Scientist: The target is Maturase K from Psyllidae, and the binder is an antibody Fv with a heavy chain (HC) and a light chain (LC).
Target sequence: MEYGIAFWDGSSSADSIFILQKRAIRSIFLLDSRSSCRGLFKSNKILTFYGSFILRLLSLFHHYSHTFPSHAHSYSTRGGGRLIIPRVNHTSYYYLGVTLYNKIPAELKSLNQKLFIDNLKKILIELEPYTIEDFNSANLT
Starting binder: VH: QVQLVETGGGLVQPGGSLRLSCEASEITLSDYRMTWVRQAPGKGLEWVSLIGKALLSFLSDSLKGRFTVSRDNSKNTMNLEMNSLRAGDTAVYYCARTGKDNDDVIAVWGQGTTVTVSS VL: AIQLTQSPSSLSASVGDRVTITCQATHDIGDDLNWYQQKPGKAPKLLIYDASNLHTGVPSRFSGSGFGTTFTFTISSLQPEDIATYFCHQRHRHIHIFGPGTKVEIK

This is the structural model for those sequences.
Amino acid sequence: MEYGIAFWDGSSSADSIFILQKRAIRSIFLLDSRSSCRGLFKSNKILTFYGSFILRLLSLFHHYSHTFPSHAHSYSTRGGGRLIIPRVNHTSYYYLGVTLYNKIPAELKSLNQKLFIDNLKKILIELEPYTIEDFNSANLT
Amino acid sequence: QVQLVETGGGLVQPGGSLRLSCEASEITLSDYRMTWVRQAPGKGLEWVSLIGKALLSFLSDSLKGRFTVSRDNSKNTMNLEMNSLRAGDTAVYYCARTGKDNDDVIAVWGQGTTVTVSS
Amino acid sequence: AIQLTQSPSSLSASVGDRVTITCQATHDIGDDLNWYQQKPGKAPKLLIYDASNLHTGVPSRFSGSGFGTTFTFTISSLQPEDIATYFCHQRHRHIHIFGPGTKVEIK
């Protein structure tokens, strides 16, 4: 149950990627190494690392539940209902994806894939999340 | 000049409800991040809520469950629904817009509408 | 959570005096600190943004400085129309945070 959350929360790779992304933003705008990047992702219409991750994860869940609704409620079956996905980390991303997807308003979930992605991207750019919890604490209306 | 006008204030009994509205001239509110800020008599400024350009809103933790912020783009308004009102909610409520190119500042303020919660 | 404090809570000075107000943040906020003026009975008005930048139309006697956790707001020569309460402010994520205010009066 907690493996994916613990792995994700303790992942130094995700934090390292975000540090590199912040460093690149500071270099582009000729800021010193201590300058805050807050607002710069949003004003330049770019996603933070965590924004990109959330977008990709929820886009996958939206596609899956929209395209294969019978599989959205199946965890495992004998024979025809089984997902063929590498088992590495898939359980942790599944629980995270369900948790975050449940935050999405019904009107957004009813959109086709392109409109879902476009609208969610706008939300994530404005949110400018520095953590997954930033998304969980947001109110989507 | 851009003007923000708050309406809907008044006297209400504890436990009652009010709906505040903010209208703007000369701007489209959906292009901006908008906020409500309140000030109790003789006190400082207290942030109440934020509504973003997209489907994103935030409320002060102490007001969650009692207050709701929304906007109506067809009427170019922002609204604050206030329920289960208490004496501590007595304040002037300001509608405010963030800066055109700086969402970190509150650049334009309305004149405020007074809410009084009293028996 | 980030909190802002201001000192002094109030002050009284003569016309022409230099007035200094300090704002302290509990965490490093870089230059993400703004200053507002609120005259009695009026809505607040933006004076200084990003620690040191004058907002359009603000007289040059107003200035700000600071970085990190400590910020200073200065009125170089106090005028009668500067009677007001002054607030520091920052945005942390999606929350607007205000200092408690400093009331400035004329002797």
Structures and outcomes alike are computed, not measured: each change is judged by how well a structure prediction model rates the interface.
Round one is HC L55R, in the CDR-H2 loop, counting residues sequentially along each chain. What happens?

Colleague: Predicted affinity rises, so Arg55 joins the reference. HC Leu55 rests against the target's Ile123 and Thr141 and pairs backbone to backbone with Thr141. Arg55 keeps all that, and its side chain adds a salt bridge with the target's Glu107 and a hydrogen bond to the backbone of Thr141. The likely gain is opposite charge meeting Glu107.

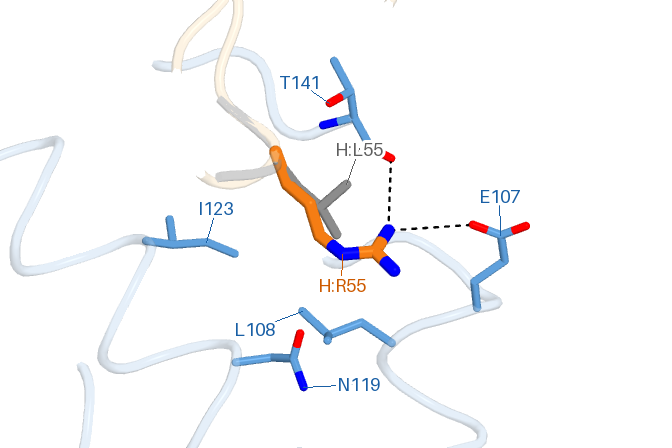
HC L55R, with the old side chain gray, the new one orange and the target's Glu107, Leu108, Asn119, Ile123 and Thr141 blue. Each close-up shows one of several predicted models, with close polar atoms joined by dashes; only those that persist from model to model count as bonds in the text.

Scientist: The next round pairs HC S57T, also in CDR-H2, with LC G30R in CDR-L1. Does the pair help?

Colleague: It is a better predicted binder, and both changes carry forward. HC Thr57 keeps the backbone pairing with the target's Asn139 but drops a second hydrogen bond that Ser57 makes there. LC Gly30 has no steady contact; Arg30 lies against the target's Leu31 and Leu40, and its side chain hydrogen-bonds to the backbone of Ser36 and Arg38. The new light-chain contacts look like the likelier source, but nothing here separates the two changes.

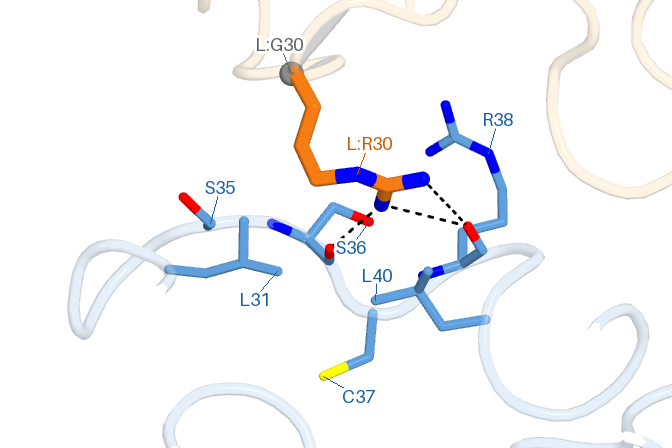
LC G30R, with the old binder laid onto the new pose, near the target's Leu31, Ser35, Ser36, Cys37, Arg38 and Leu40.

Scientist: Now HC T57S and LC R30D, together. Where does that leave us?

Colleague: The predicted effect is negative, and the reference stays put. HC Ser57 regains its extra hydrogen bond to Asn139, yet that doesn't rescue the design. LC Asp30 touches only the target's Ser36, without the backbone hydrogen bonds of Arg30. The shorter side chain probably reaches less of the target, though the blame can't be divided.

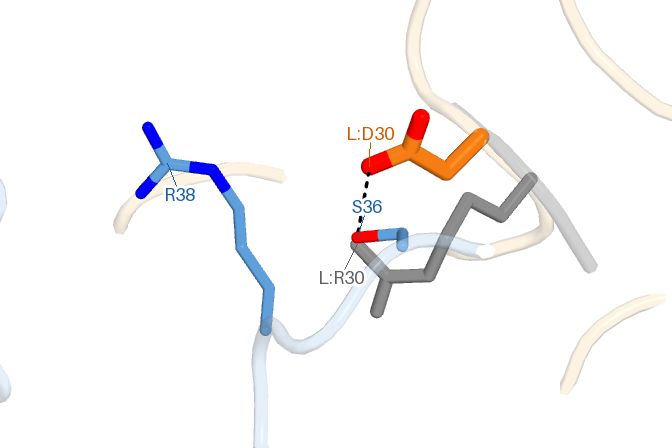
LC R30D, with the old binder laid onto the new pose, near the target's Ser36 and Arg38.

Scientist: What about HC L56M, in the middle of CDR-H2, along with LC R30Y?

Colleague: Together they are computed to be unfavorable, so neither is kept. HC Leu56 sits among the target's Ile123, Glu126, Leu127 and Leu140; Met56 keeps only Glu126 and Leu127. LC Tyr30 rests on Ser35 and Ser36 and loses Arg30's hydrogen bonds. Both positions lose contacts, so either could be responsible.

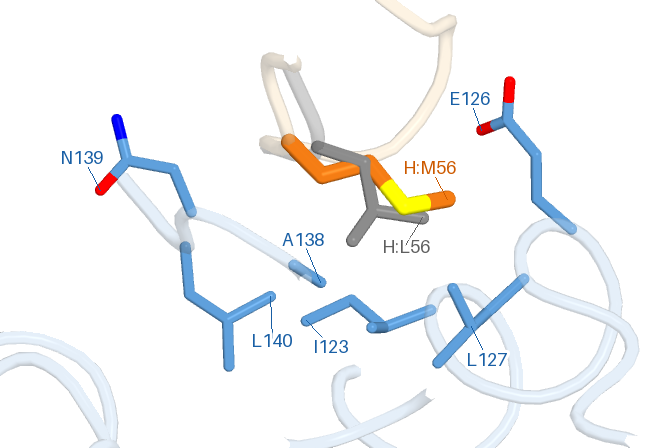
HC L56M beside the target's Ile123, Glu126, Leu127, Ala138, Asn139 and Leu140.

Scientist: LC R30D returns, this time with LC R91K in CDR-L3. Any difference?

Colleague: Predicted affinity is about level, and the reference is unchanged. LC Asp30 again touches just Ser36. At position 91, Arg and Lys both place a positive charge near the target's Lys42, so that swap changes little in kind. The loss of Arg30's contacts has no clear cost here, which leaves its value uncertain.

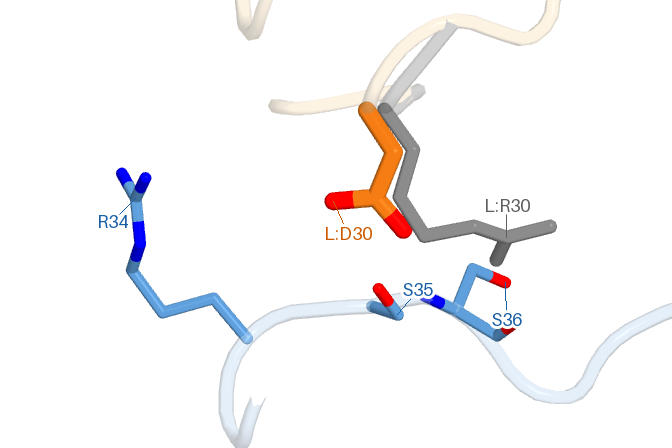
LC R30D, with the old binder laid onto the new pose, near the target's Arg34, Ser35 and Ser36.

Scientist: Back to CDR-H2, with one change: HC R55F. Can an aromatic ring do the job there?

Colleague: It is a poorer predicted binder than the reference, which keeps Arg55. Phe55 touches more residues, namely the target's Pro105, Glu107, Leu108, Ile123 and Thr141, but the salt bridge with Glu107 is gone. Neighbouring HC Ala54 also loses its contacts with Lys122 and Ile123 and its backbone hydrogen bond to Glu126. A neutral ring probably can't replace the charge pairing.

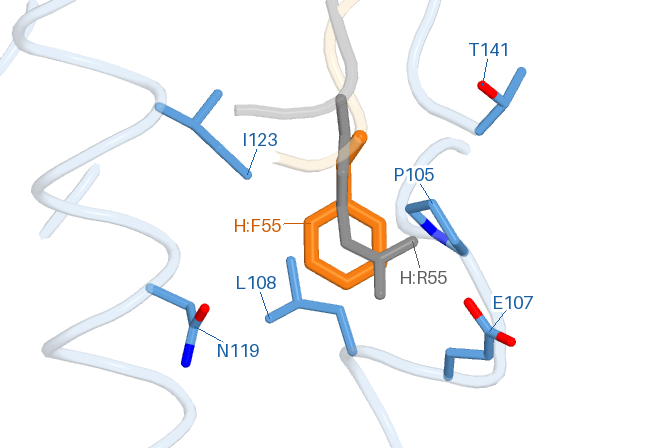
HC R55F beside the target's Pro105, Glu107, Leu108, Asn119, Ile123 and Thr141.

Scientist: And HC L56A, on its own?

Colleague: Predicted affinity falls sharply, and the change is dropped. The model no longer settles on a trustworthy placement for the binder, so there are no new contacts to read. Leu56 touches four target residues in the reference; Ala is probably too small to fill that space.

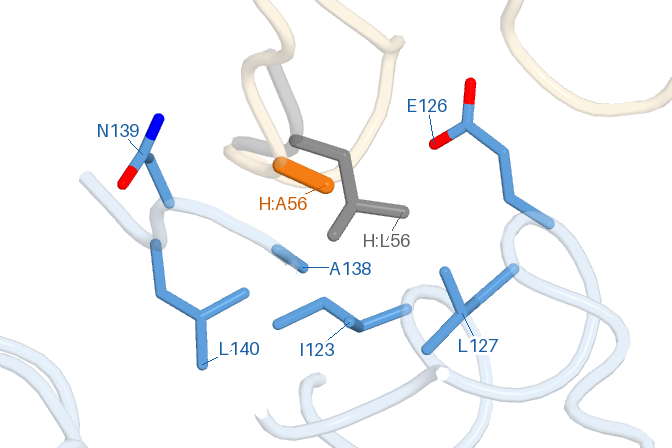
HC L56A beside the target's Ile123, Glu126, Leu127, Ala138, Asn139 and Leu140.

Scientist: Position 55 again: HC R55Y, a ring that also carries a hydroxyl.

Colleague: The modelled interaction gets weaker, so Arg55 remains. Tyr55 still touches the target's Glu107, Ile123 and Thr141, but forms no salt bridge. Ala54 loses the same contacts as with Phe55. HC Asp104 picks up a salt bridge with the target's Lys42, which evidently doesn't compensate. The hydroxyl is polar but uncharged, a likely reason it falls short of Arg.

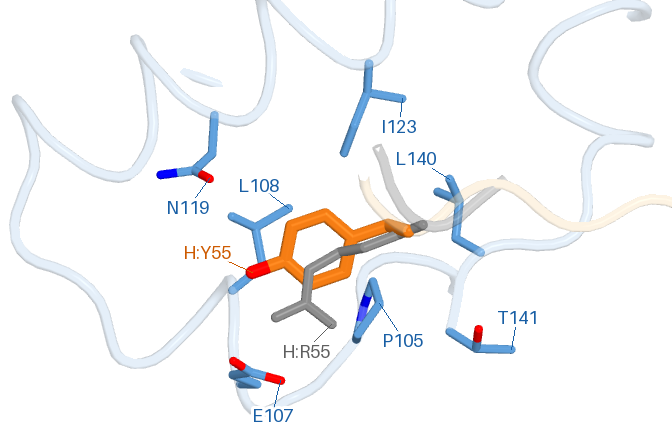
HC R55Y beside the target's Pro105, Glu107, Leu108, Asn119, Ile123, Leu140 and Thr141.

Scientist: Next is HC K53N, at the start of that stretch.

Colleague: That is computed to be unfavorable, and Lys53 stays. The contacts don't explain it: either residue's backbone hydrogen-bonds to the target's Glu126, and Ala54 even gains a contact there. Losing a positive charge near acidic Glu126 may matter, but that is a guess.

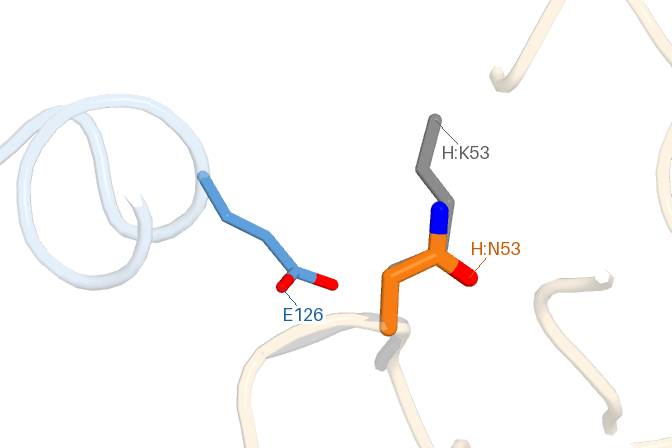
HC K53N beside the target's Glu126.

Scientist: Then HC A54F, a much larger side chain.

Colleague: The predicted effect is positive, and Phe54 enters the reference. Ala54 touches the target's Lys122 and Ile123; Phe54 keeps both, adds Asn119, and holds the backbone hydrogen bond to Glu126. On the light chain, Arg30 gives up its contact with Leu31 and its hydrogen bond to Ser36. The larger hydrophobic surface probably outweighs that.

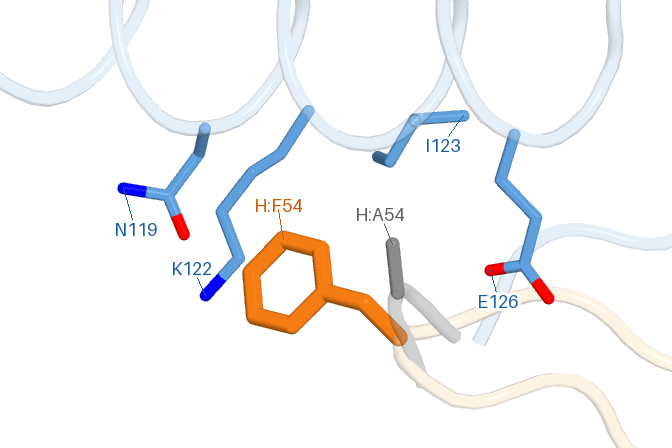
HC A54F beside the target's Asn119, Lys122, Ile123 and Glu126.

Scientist: HC L56G comes with HC D104T, in CDR-H3. What do they do?

Colleague: The pair is a far poorer predicted binder, and the reference holds. Again no reliable placement emerges. HC Asp104 has no steady target contact in the reference, whereas Leu56 is well buried among its neighbours. Gly removes that side chain entirely, a likely cause given what L56A does alone, though D104T isn't tested separately.

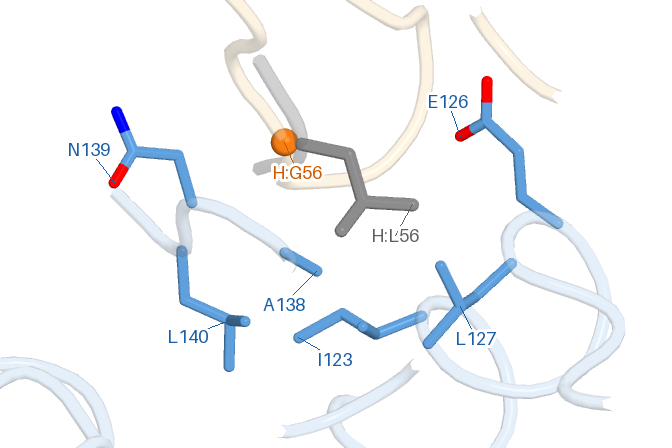
HC L56G, with the variant laid onto the earlier design's pose, near the target's Ile123, Glu126, Leu127, Ala138, Asn139 and Leu140.

Scientist: With Phe54 in place, try HC R55F again, now with HC F58Y.

Colleague: Predicted affinity drops a long way, and neither is kept. Phe55 again lacks the salt bridge with Glu107, and this time it also loses Ile123. Tyr58 keeps the target's Leu127 but not Ala138, while Lys53 and Phe54 lose their backbone hydrogen bonds to Glu126. Losing Arg55's charge probably contributes; the share due to F58Y is unknown.

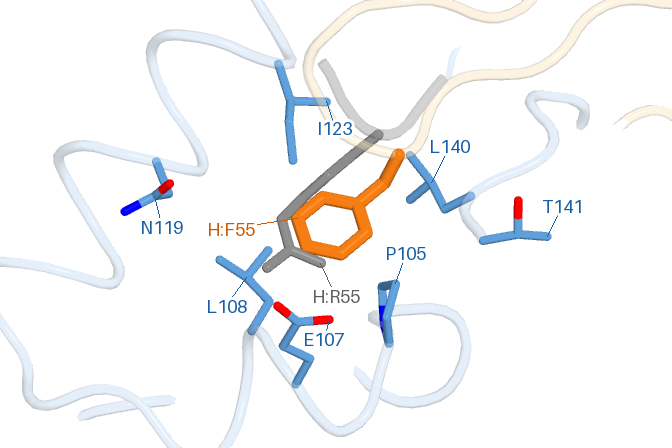
HC R55F beside the target's Pro105, Glu107, Leu108, Asn119, Ile123, Leu140 and Thr141.

Scientist: HC L56Y and LC H94F, the latter in CDR-L3?

Colleague: The modelled interaction gets stronger, and both join the reference. HC Tyr56 gives up Ile123 and Leu140 but keeps Glu126 and Leu127, adding a hydrogen bond to Glu126. LC Phe94 loses His94's hydrogen bond to the backbone of Leu127, yet still rests on Leu127 and reaches Asp134. HC Arg33 also gains hydrogen bonds to the backbone of Glu126 and Leu127. Tyr56 offers both bulk and polarity, which may help, but the credit is shared.

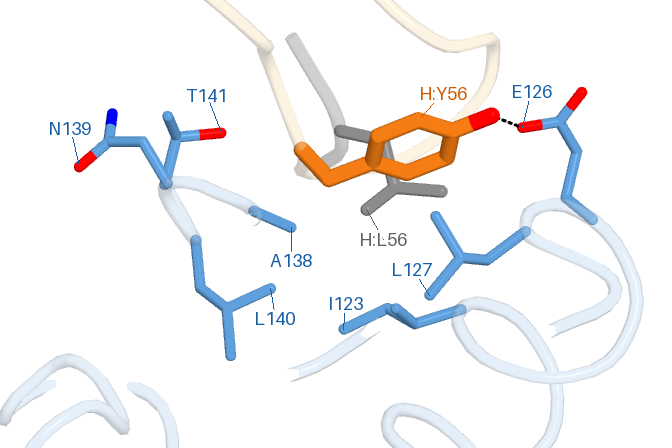
HC L56Y beside the target's Ile123, Glu126, Leu127, Ala138, Asn139, Leu140 and Thr141.

Scientist: One more pair: HC R55K, which keeps the positive charge, and HC F58L.

Colleague: Together they are computed to be strongly unfavorable, and the reference stands. The model finds no dependable placement, so contacts can't say why. Leu58 is smaller than Phe and not aromatic, and Lys55 differs from Arg in shape; either could be at fault.

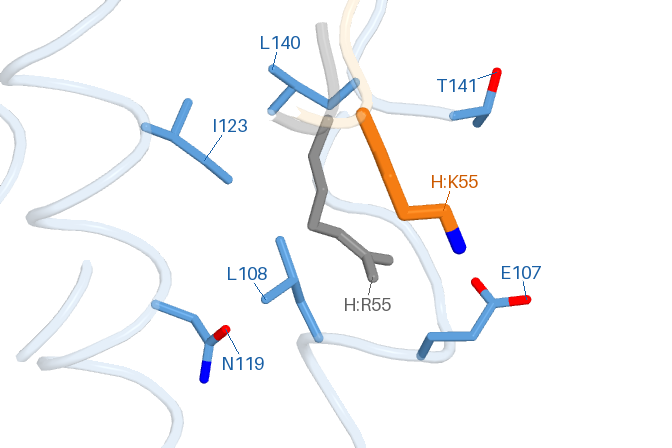
HC R55K beside the target's Glu107, Leu108, Asn119, Ile123, Leu140 and Thr141.

Scientist: Which design finishes best?

Colleague: The one from the L56Y and H94F round. It carries HC A54F, L55R, L56Y and S57T with LC G30R and H94F, and its predicted affinity is far above the start's.
Final binder: VH: QVQLVETGGGLVQPGGSLRLSCEASEITLSDYRMTWVRQAPGKGLEWVSLIGKFRYTFLSDSLKGRFTVSRDNSKNTMNLEMNSLRAGDTAVYYCARTGKDNDDVIAVWGQGTTVTVSS VL: AIQLTQSPSSLSASVGDRVTITCQATHDIRDDLNWYQQKPGKAPKLLIYDASNLHTGVPSRFSGSGFGTTFTFTISSLQPEDIATYFCHQRHRFIHIFGPGTKVEIK

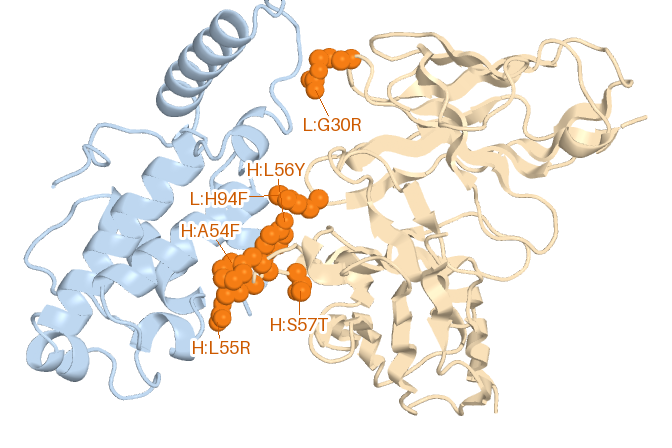
The whole final complex, target pale blue and binder pale orange, with the side chains that differ from the start as orange spheres.

Scientist: So what does this target want from a binder?

Colleague: The predictions favor a CDR-H2 loop that combines bulk with well-placed charge.

At HC 55, they favor Arg, which pairs with the target's Glu107. Leu, Phe and Tyr all do worse, and Lys fails alongside F58L, so positive charge alone may not be enough. At HC 54, large and hydrophobic Phe beats Ala against Asn119, Lys122 and Ile123.

HC 56 needs a sizeable side chain facing Glu126 and Leu127. Leu works and Tyr does well in company with H94F; avoid Ala and probably Gly. Keep Lys at HC 53, and Phe at HC 58, where the alternatives were only tried in losing pairs.

Some positions stay open. HC Thr57 and LC Arg30 arrive together, and Asp30 costs nothing clear in one pair. LC Phe94 is likewise untested alone.

Finally, keep the unchanged charged residues that match the target's in the final model: HC Arg33 with Glu126, HC Asp103 with Lys42, and LC Arg93 with Asp134. No round tests them, so that advice rests on their modelled contacts only.